The target is Intracellular protease 1.

Target sequence: MKIAFVIYDGITLLDFAGVFDPITRLKTMGFRYDLRWDLCARKDTIRSTEGVTFTASRVDNNLAEYDYVIVPGETG

Starting nanobody sequence: QVQLVQSGGGLVQAGGSLRLSCAASVRISSNYIVGWYRQAPGKQRELVADILGGSSTYYADSGKGRFTISRDNAKNTVYLQMNRLKPEDTAVYYCHALDIARPKNNAWGQGTQVTVSS

Folding the sequences together gives this model.
């Protein structure tokens, strides 16, 4: 199972950690040994609202290749 | 399955403006990543602009400052306003919608020719 976490300028640390931490624990706790993920962005470096920088693992890649896409902080 | 129907392309002189429209057959909410791509002859399809979820926008360098992406949720329509058009903007423009819950089940519009004469 492969997940894209979409990160972007203006993301909050809480929104990111609130989905990233629980989901990645599925692998570290042994429930989903085949779980893989990428941090996907439109540029190499993303700045949170709090001024923390993230380095994307994939830039401008095809999100249709993932089983799930998660956009932290987007509620609709 | 989302169906996307495009309109608004055509021939325009350099310096002119066009507004592209993309109407969806179903409600496109914050669960969709929606955007515009273009493909010039002999080139790969490239991203022009998109909207992540409800509000975060991205613009490729080629159109930054000249192009504006927007959406009207009441009309289920996404727009690309293109100002100060250049001959280099000549391409077929495609809208794209990706459901984040089922990204492999994404949809493309039929394509709209934009031709910018000098």

Every structure and binding effect described here is a computed prediction, and nothing has been measured.

The binder's Ile100, in CDR3, rests against target Val69, and their backbones share a hydrogen bond. Is the Ile100Met variant predicted to bind more strongly? Yes, far more strongly, and it becomes the incumbent, the design on which further replacements are made. Met100 keeps these contacts and also reaches target Val71, so a longer, flexible side chain probably fills this hydrophobic patch better. In CDR2, Leu52 now meets the same valine, while Ser55 and Ser56 gain backbone hydrogen bonds to target Glu74.

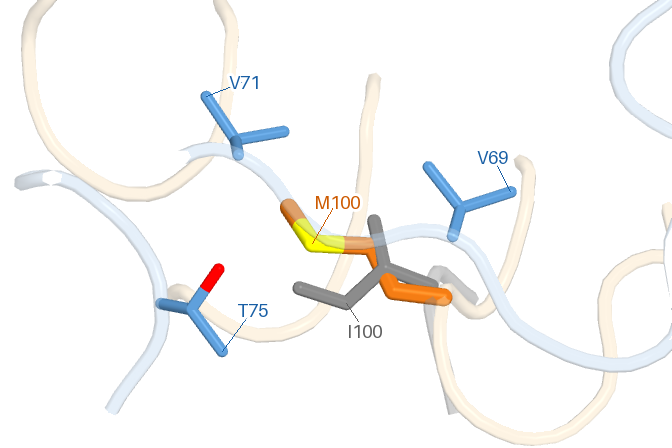
Ile100Met, with the old side chain gray, the new one orange, and target Val69, Val71 and Thr75 blue. In every panel, a dashed line is a polar contact in that particular model; the text follows the consensus of the predictions, so the two can differ.

Binder Gly53 grazes target Glu74, Pro103 lies against target Asp67, Tyr68 and Val69, and Lys104 forms a salt bridge with that aspartate. Does predicted binding survive Gly53Ser/Pro103Ala/Lys104Ser intact? No, it weakens greatly. No reliable bound structure emerges. Losing the charge pair and the proline's rigidity could both matter, but this design cannot separate the causes.

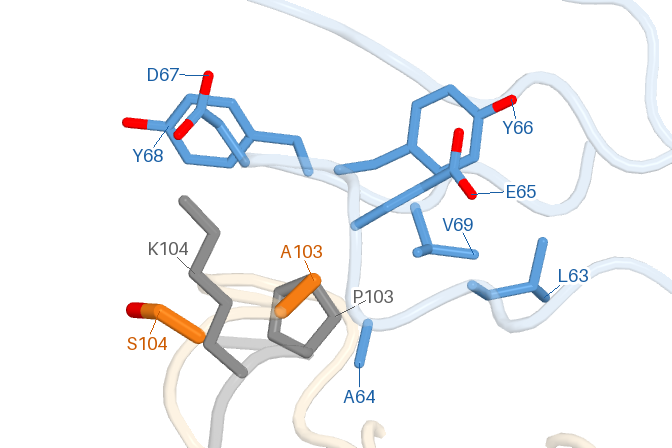
Pro103Ala and Lys104Ser beside target Asp67, Tyr68 and Val69.

Asp50, in CDR2, forms a salt bridge with target Arg42. If the incumbent acquires Asp50Tyr, which way is binding expected to move? Sharply downward. The binder can no longer be placed with confidence, plausibly because a bulky neutral ring cannot stand in for a compact negative charge.

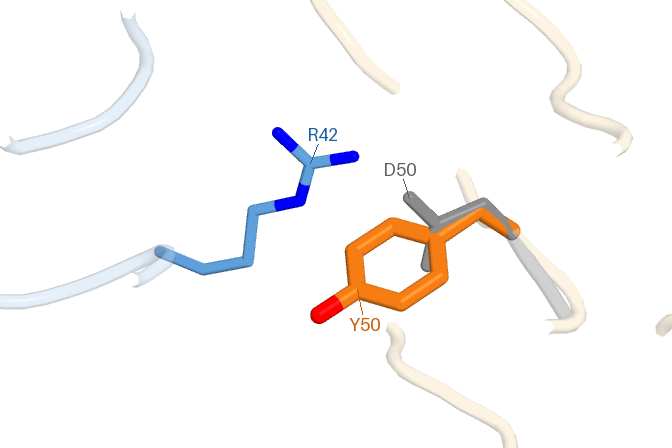
Asp50Tyr overlaid on the incumbent's pose, near target Arg42.

The backbone of binder Gly54 hydrogen-bonds to target Glu74, Tyr58 leans on target Arg42, and Leu98 covers target Leu63, Ala64 and Val69. Is Gly54Ser/Tyr58Phe/Leu98Ile predicted to bind more strongly? No, it appears much weaker. Ser54 adds a hydrogen bond to Glu74 and Phe58 stays against Arg42, but Ile98 loses Val69, and binder Leu52 loses target Val6 and Val71. The lost packing may outweigh the polar gain.

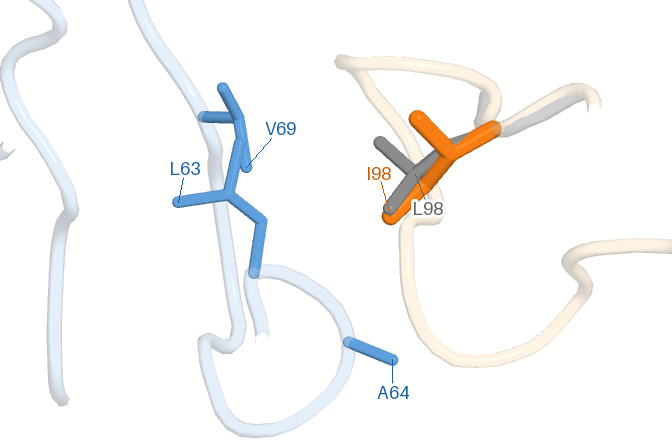
Leu98Ile with target Leu63, Ala64 and Val69.

In CDR2, Leu52 contacts target Val6, Tyr8 and Val71, while Gly53 brushes target Glu74 and Ser55 makes a backbone hydrogen bond to it. Does modelled binding withstand Leu52Lys/Gly53Lys/Ser55Tyr? No, it falls steeply, leaving no convincing complex. Putting a charge against a hydrophobic patch is one possible cause, and crowding the loop is another.

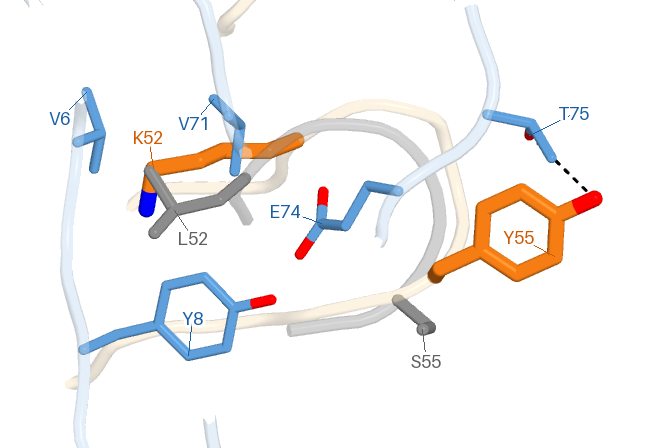
Leu52Lys and Ser55Tyr near target Val6, Tyr8, Val71 and Glu74.

Binder Ser56 touches and hydrogen-bonds to target Glu74, Met100 spans target Val69 and Val71, and Ala101 skims target Asp67 and Tyr68. Where would Ser56Gly/Met100Ile/Ala101Gly take predicted binding? A long way down, with no dependable pose. The design undoes the favorable methionine, and the glycines may also loosen their loops.

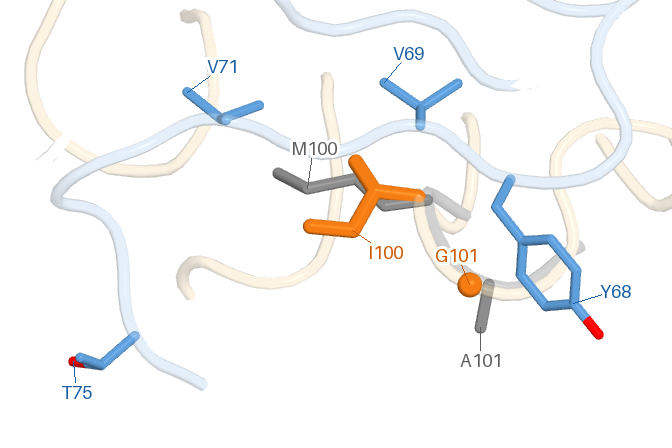
Met100Ile and Ala101Gly beside target Tyr68, Val69 and Val71.

Ser30, in CDR1, has no lasting contact with the target. Is Ser30His predicted to bind more strongly? No, it appears comparable, and the incumbent stays. His30 reaches target Thr75, but this peripheral contact seems to add little.

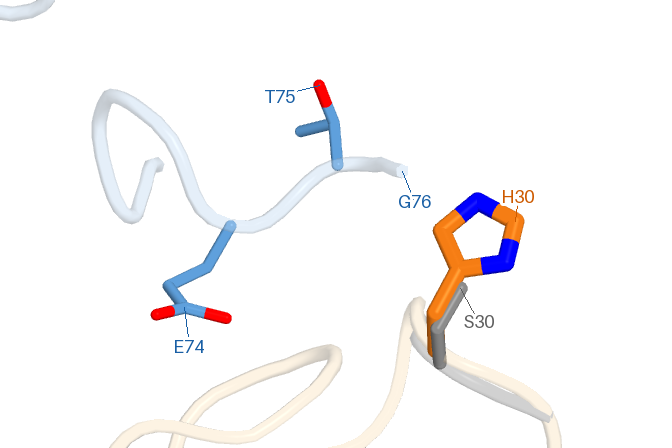
Ser30His with target Glu74, Thr75 and Gly76.

The neighboring binder residue, Asn31, only grazes target Gly76. Does computed binding come through Asn31Leu intact? No, it weakens. Leu31 finds no steady partner, binder Leu52 loses target Tyr8, and Ser56 loses its backbone hydrogen bond to target Glu74. This suggests that a change in CDR1 can unsettle CDR2.

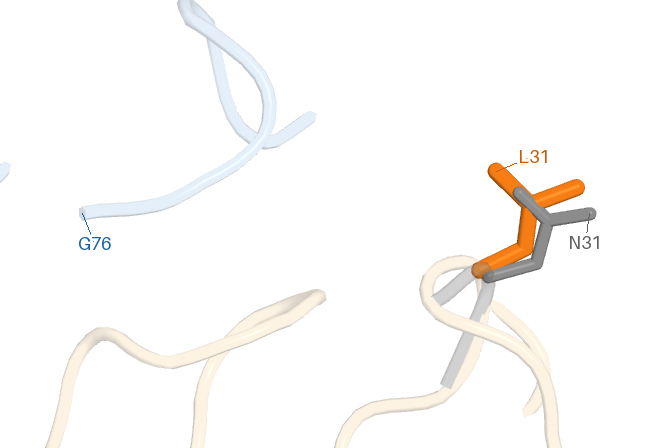
Asn31Leu near target Gly76.

Binder Leu52 nestles among target Val6, Tyr8 and Val71. Supposing the incumbent takes Leu52Phe, which way does predicted binding go? Downward. Phe52 keeps only Val71, binder Met100 loses that valine, and binder Ser55 and Ser56 lose their backbone hydrogen bonds to target Glu74. The ring is hydrophobic, but its shape probably displaces its neighbors.

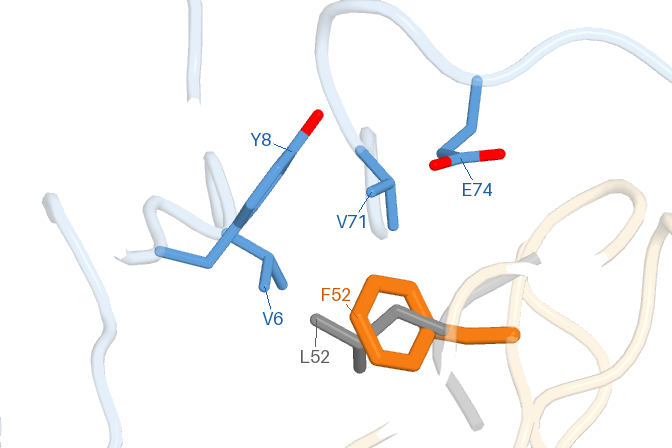
Leu52Phe among target Val6, Tyr8, Val71 and Glu74.

Binder Gly53 makes only glancing contact with target Glu74. Is Gly53Phe expected to tighten binding? No, it appears far weaker, and no trustworthy pose is found. So slight a contact does not explain the loss. The loop may need glycine's small size or backbone freedom.

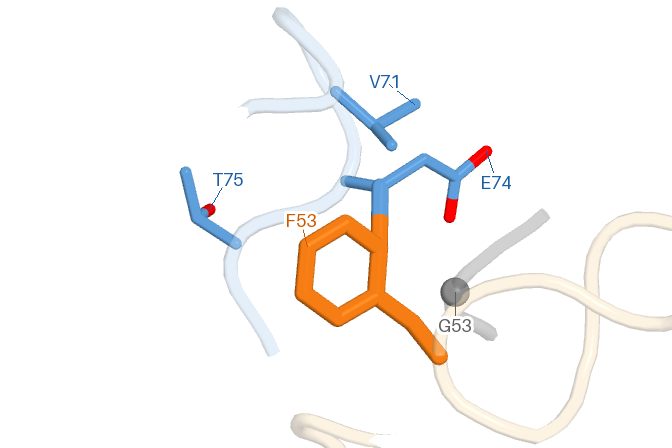
Gly53Phe beside target Val71, Glu74 and Thr75.

Lys104, in CDR3, pairs its positive charge with target Asp67. Does predicted binding survive Lys104Ser alone? No, it drops severely, and the binder's placement becomes uncertain. Serine is short and neutral, so the missing salt bridge is the likely cause. This replacement could suffice to explain the earlier loss with Gly53Ser/Pro103Ala/Lys104Ser, though its companions are not shown to be harmless.

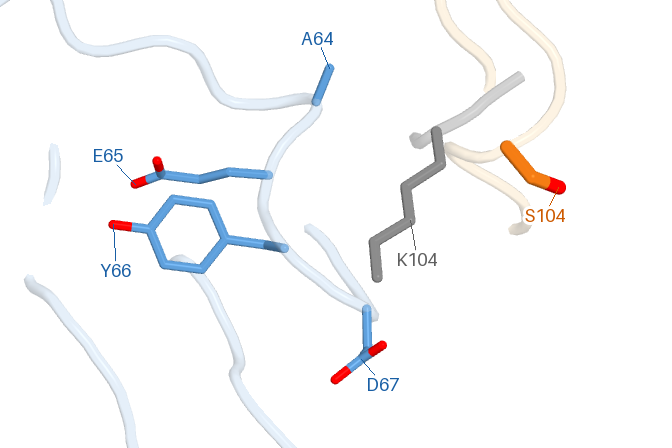
Lys104Ser overlaid on the incumbent's pose, beside target Ala64 through Asp67.

Consider binder Leu52 again, against target Val6, Tyr8 and Val71. In which direction would Leu52Tyr move modelled binding? Far downward, with no credible bound arrangement. Like phenylalanine, tyrosine probably fits poorly, and its hydroxyl may be costly to bury.

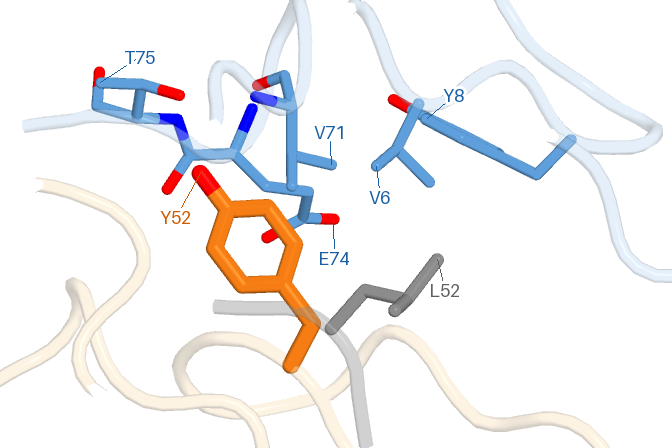
Leu52Tyr overlaid on the incumbent's pose, among target Val6, Tyr8 and Val71.

In CDR3, Leu98 contacts target Leu63, Ala64 and Val69, Ala101 brushes target Asp67 and Tyr68, and Pro103 lies along target Asp67 through Val69. Is Leu98Ile/Ala101Thr/Pro103Thr predicted to bind more strongly? No, much more weakly, and the complex is poorly defined. Each new side chain branches close to the backbone, which may distort the loop, but none can be singled out.

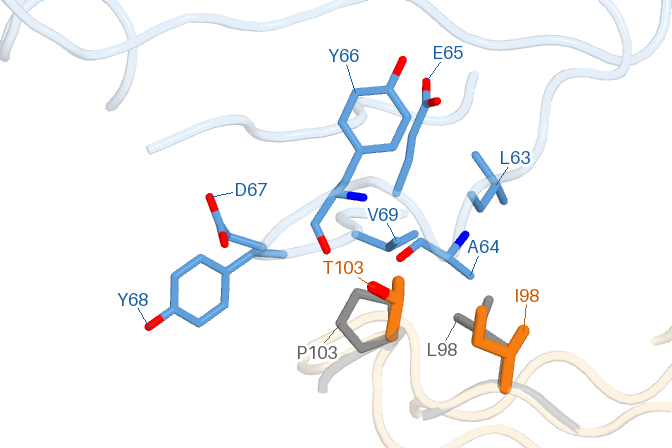
Pro103Thr and Leu98Ile overlaid on the incumbent's pose, along target Leu63 through Val69.

Binder Ser56 sits against target Glu74, with both backbone and side-chain hydrogen bonds. Does predicted binding survive Ser56Val intact? Yes, and it improves, making this design the incumbent. Val56 gives up those bonds but stays against Glu74 and reaches target Tyr8. Packing on an aromatic ring may be worth more here than hydrogen bonds for which water competes.

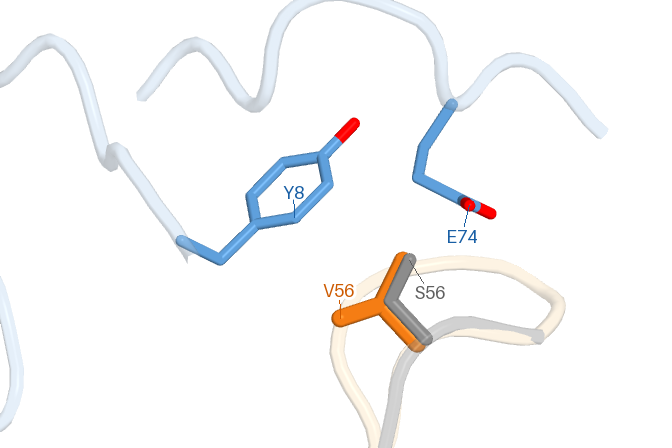
Ser56Val with target Tyr8 and Glu74.

Binder Asp50 still forms its salt bridge with target Arg42. If this incumbent acquires Asp50Leu, where is binding expected to go? Steeply down, without a reliable pose. Leucine is smaller than tyrosine yet also fares badly, which points to the missing negative charge as the shared problem.

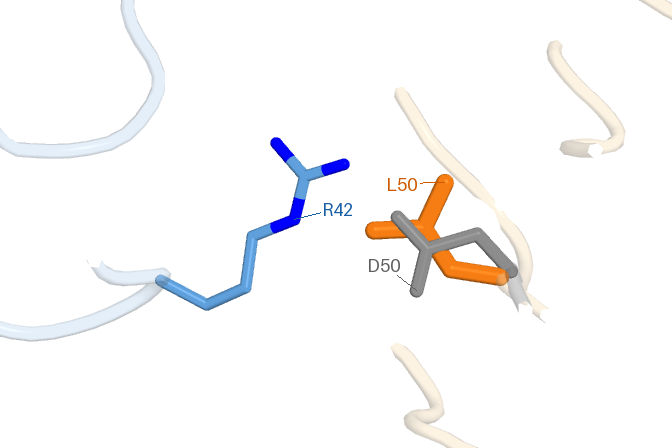
Asp50Leu overlaid on the incumbent's pose, near target Arg42.

With Val56 in place, binder Leu52 rests only against target Val71. Is Leu52Phe predicted to strengthen binding in this setting? No, it appears far weaker. Phe52 touches target Val6 as well as Val71, so the contacts do not explain the loss, although it agrees with the earlier aromatic replacements here.

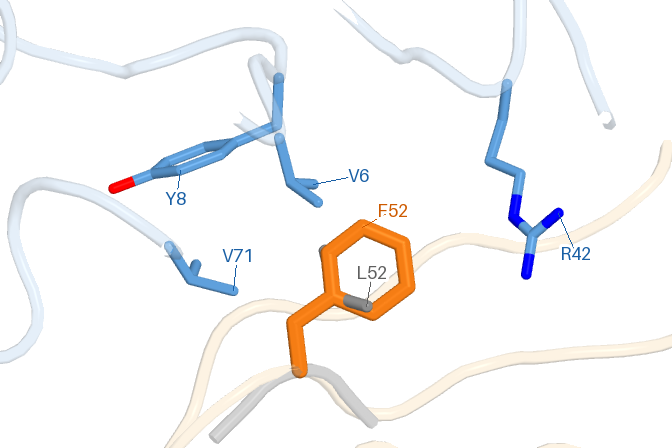
Leu52Phe with target Val6, Tyr8, Arg42 and Val71.

Ile33, in CDR1, lightly touches target Leu63, Val69 and Val71. Does computed binding hold up under Ile33Glu? No, it weakens. Glu33 gains a salt bridge with target Arg42, but placing a charge beside those hydrophobic residues probably costs more than the pairing returns.

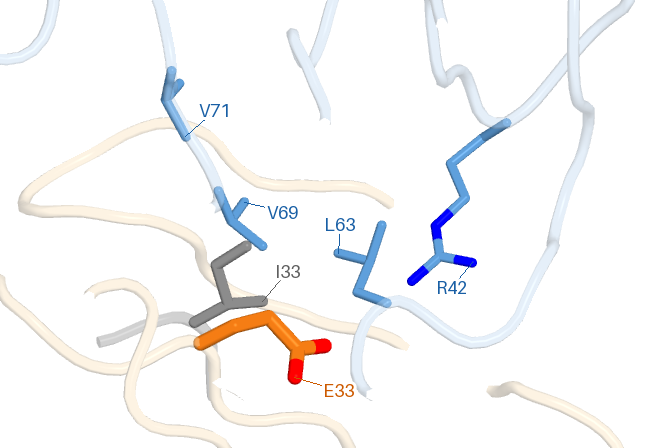
Ile33Glu among target Arg42, Leu63, Val69 and Val71.

Binder Tyr58 leans on target Arg42, Ala101 skims target Asp67 and Tyr68, and Asn106 grazes target Ala64. Which way would Tyr58Glu/Ala101Tyr/Asn106Ala move predicted binding? Upward, and the design becomes the incumbent. Glu58 forms a salt bridge with Arg42. Tyr101 only brushes target Asp67, Tyr68, Thr75 and Gly76, and Ala106 still grazes Ala64. Elsewhere, framework Tyr37 gains a hydrogen bond to Arg42, and binder Ile33 settles against target Val71. The new charge pair is a plausible contributor, but its effect is not isolated.

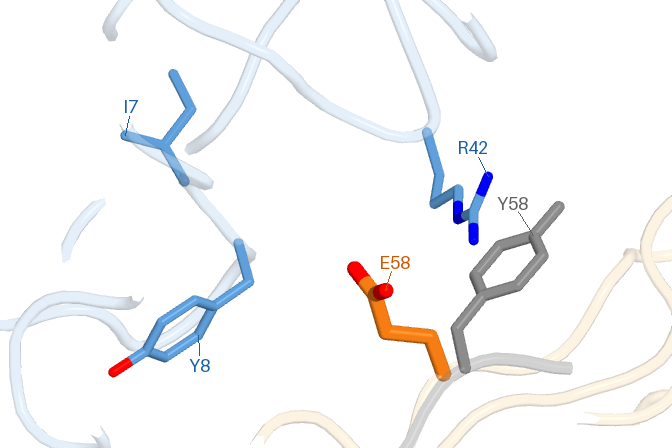
Tyr58Glu beside target Ile7, Tyr8 and Arg42.

This last design is the best overall. It carries Ser56Val/Tyr58Glu/Ile100Met/Ala101Tyr/Asn106Ala, has a confidently modelled interface, and is predicted to bind far better than the starting nanobody.

Final sequence: QVQLVQSGGGLVQAGGSLRLSCAASVRISSNYIVGWYRQAPGKQRELVADILGGSVTEYADSGKGRFTISRDNAKNTVYLQMNRLKPEDTAVYYCHALDMYRPKNAAWGQGTQVTVSS

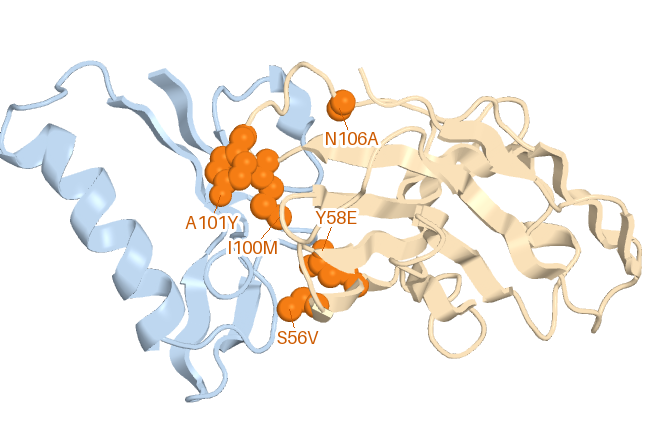
The whole final complex, with the target pale blue, the binder pale orange, and side chains that differ from the start as orange spheres.

What, then, does this target want from a binder? The predictions favor well-fitted hydrophobic packing supported by complementary charges. Binder Leu52, Leu98, Met100 and Pro103, helped by Ile33, cover the surface that includes target Val6, Tyr8, Leu63, Ala64, Tyr68, Val69 and Val71. Flexible methionine is preferred to isoleucine at binder position 100, leucine to an aromatic ring at 52, and valine to serine at 56.

The favored charges are an acid at binder position 50, facing target Arg42, and a base at 104, facing target Asp67. Binder Glu58 and framework Tyr37 and Leu47 also surround that arginine, though Glu58 is supported only as part of a combined change. Binder Gly54 and Ser55 hold target Glu74 through hydrogen bonds, and the adjacent position 53 is best left as glycine.

The predictions argue against neutralizing binder Asp50 or Lys104, adding bulk at 52 or 53, and putting leucine at 31 or an acid at 33. They also caution against trusting a new contact on its own, since a design can gain a hydrogen bond or a salt bridge and still be predicted to bind more weakly.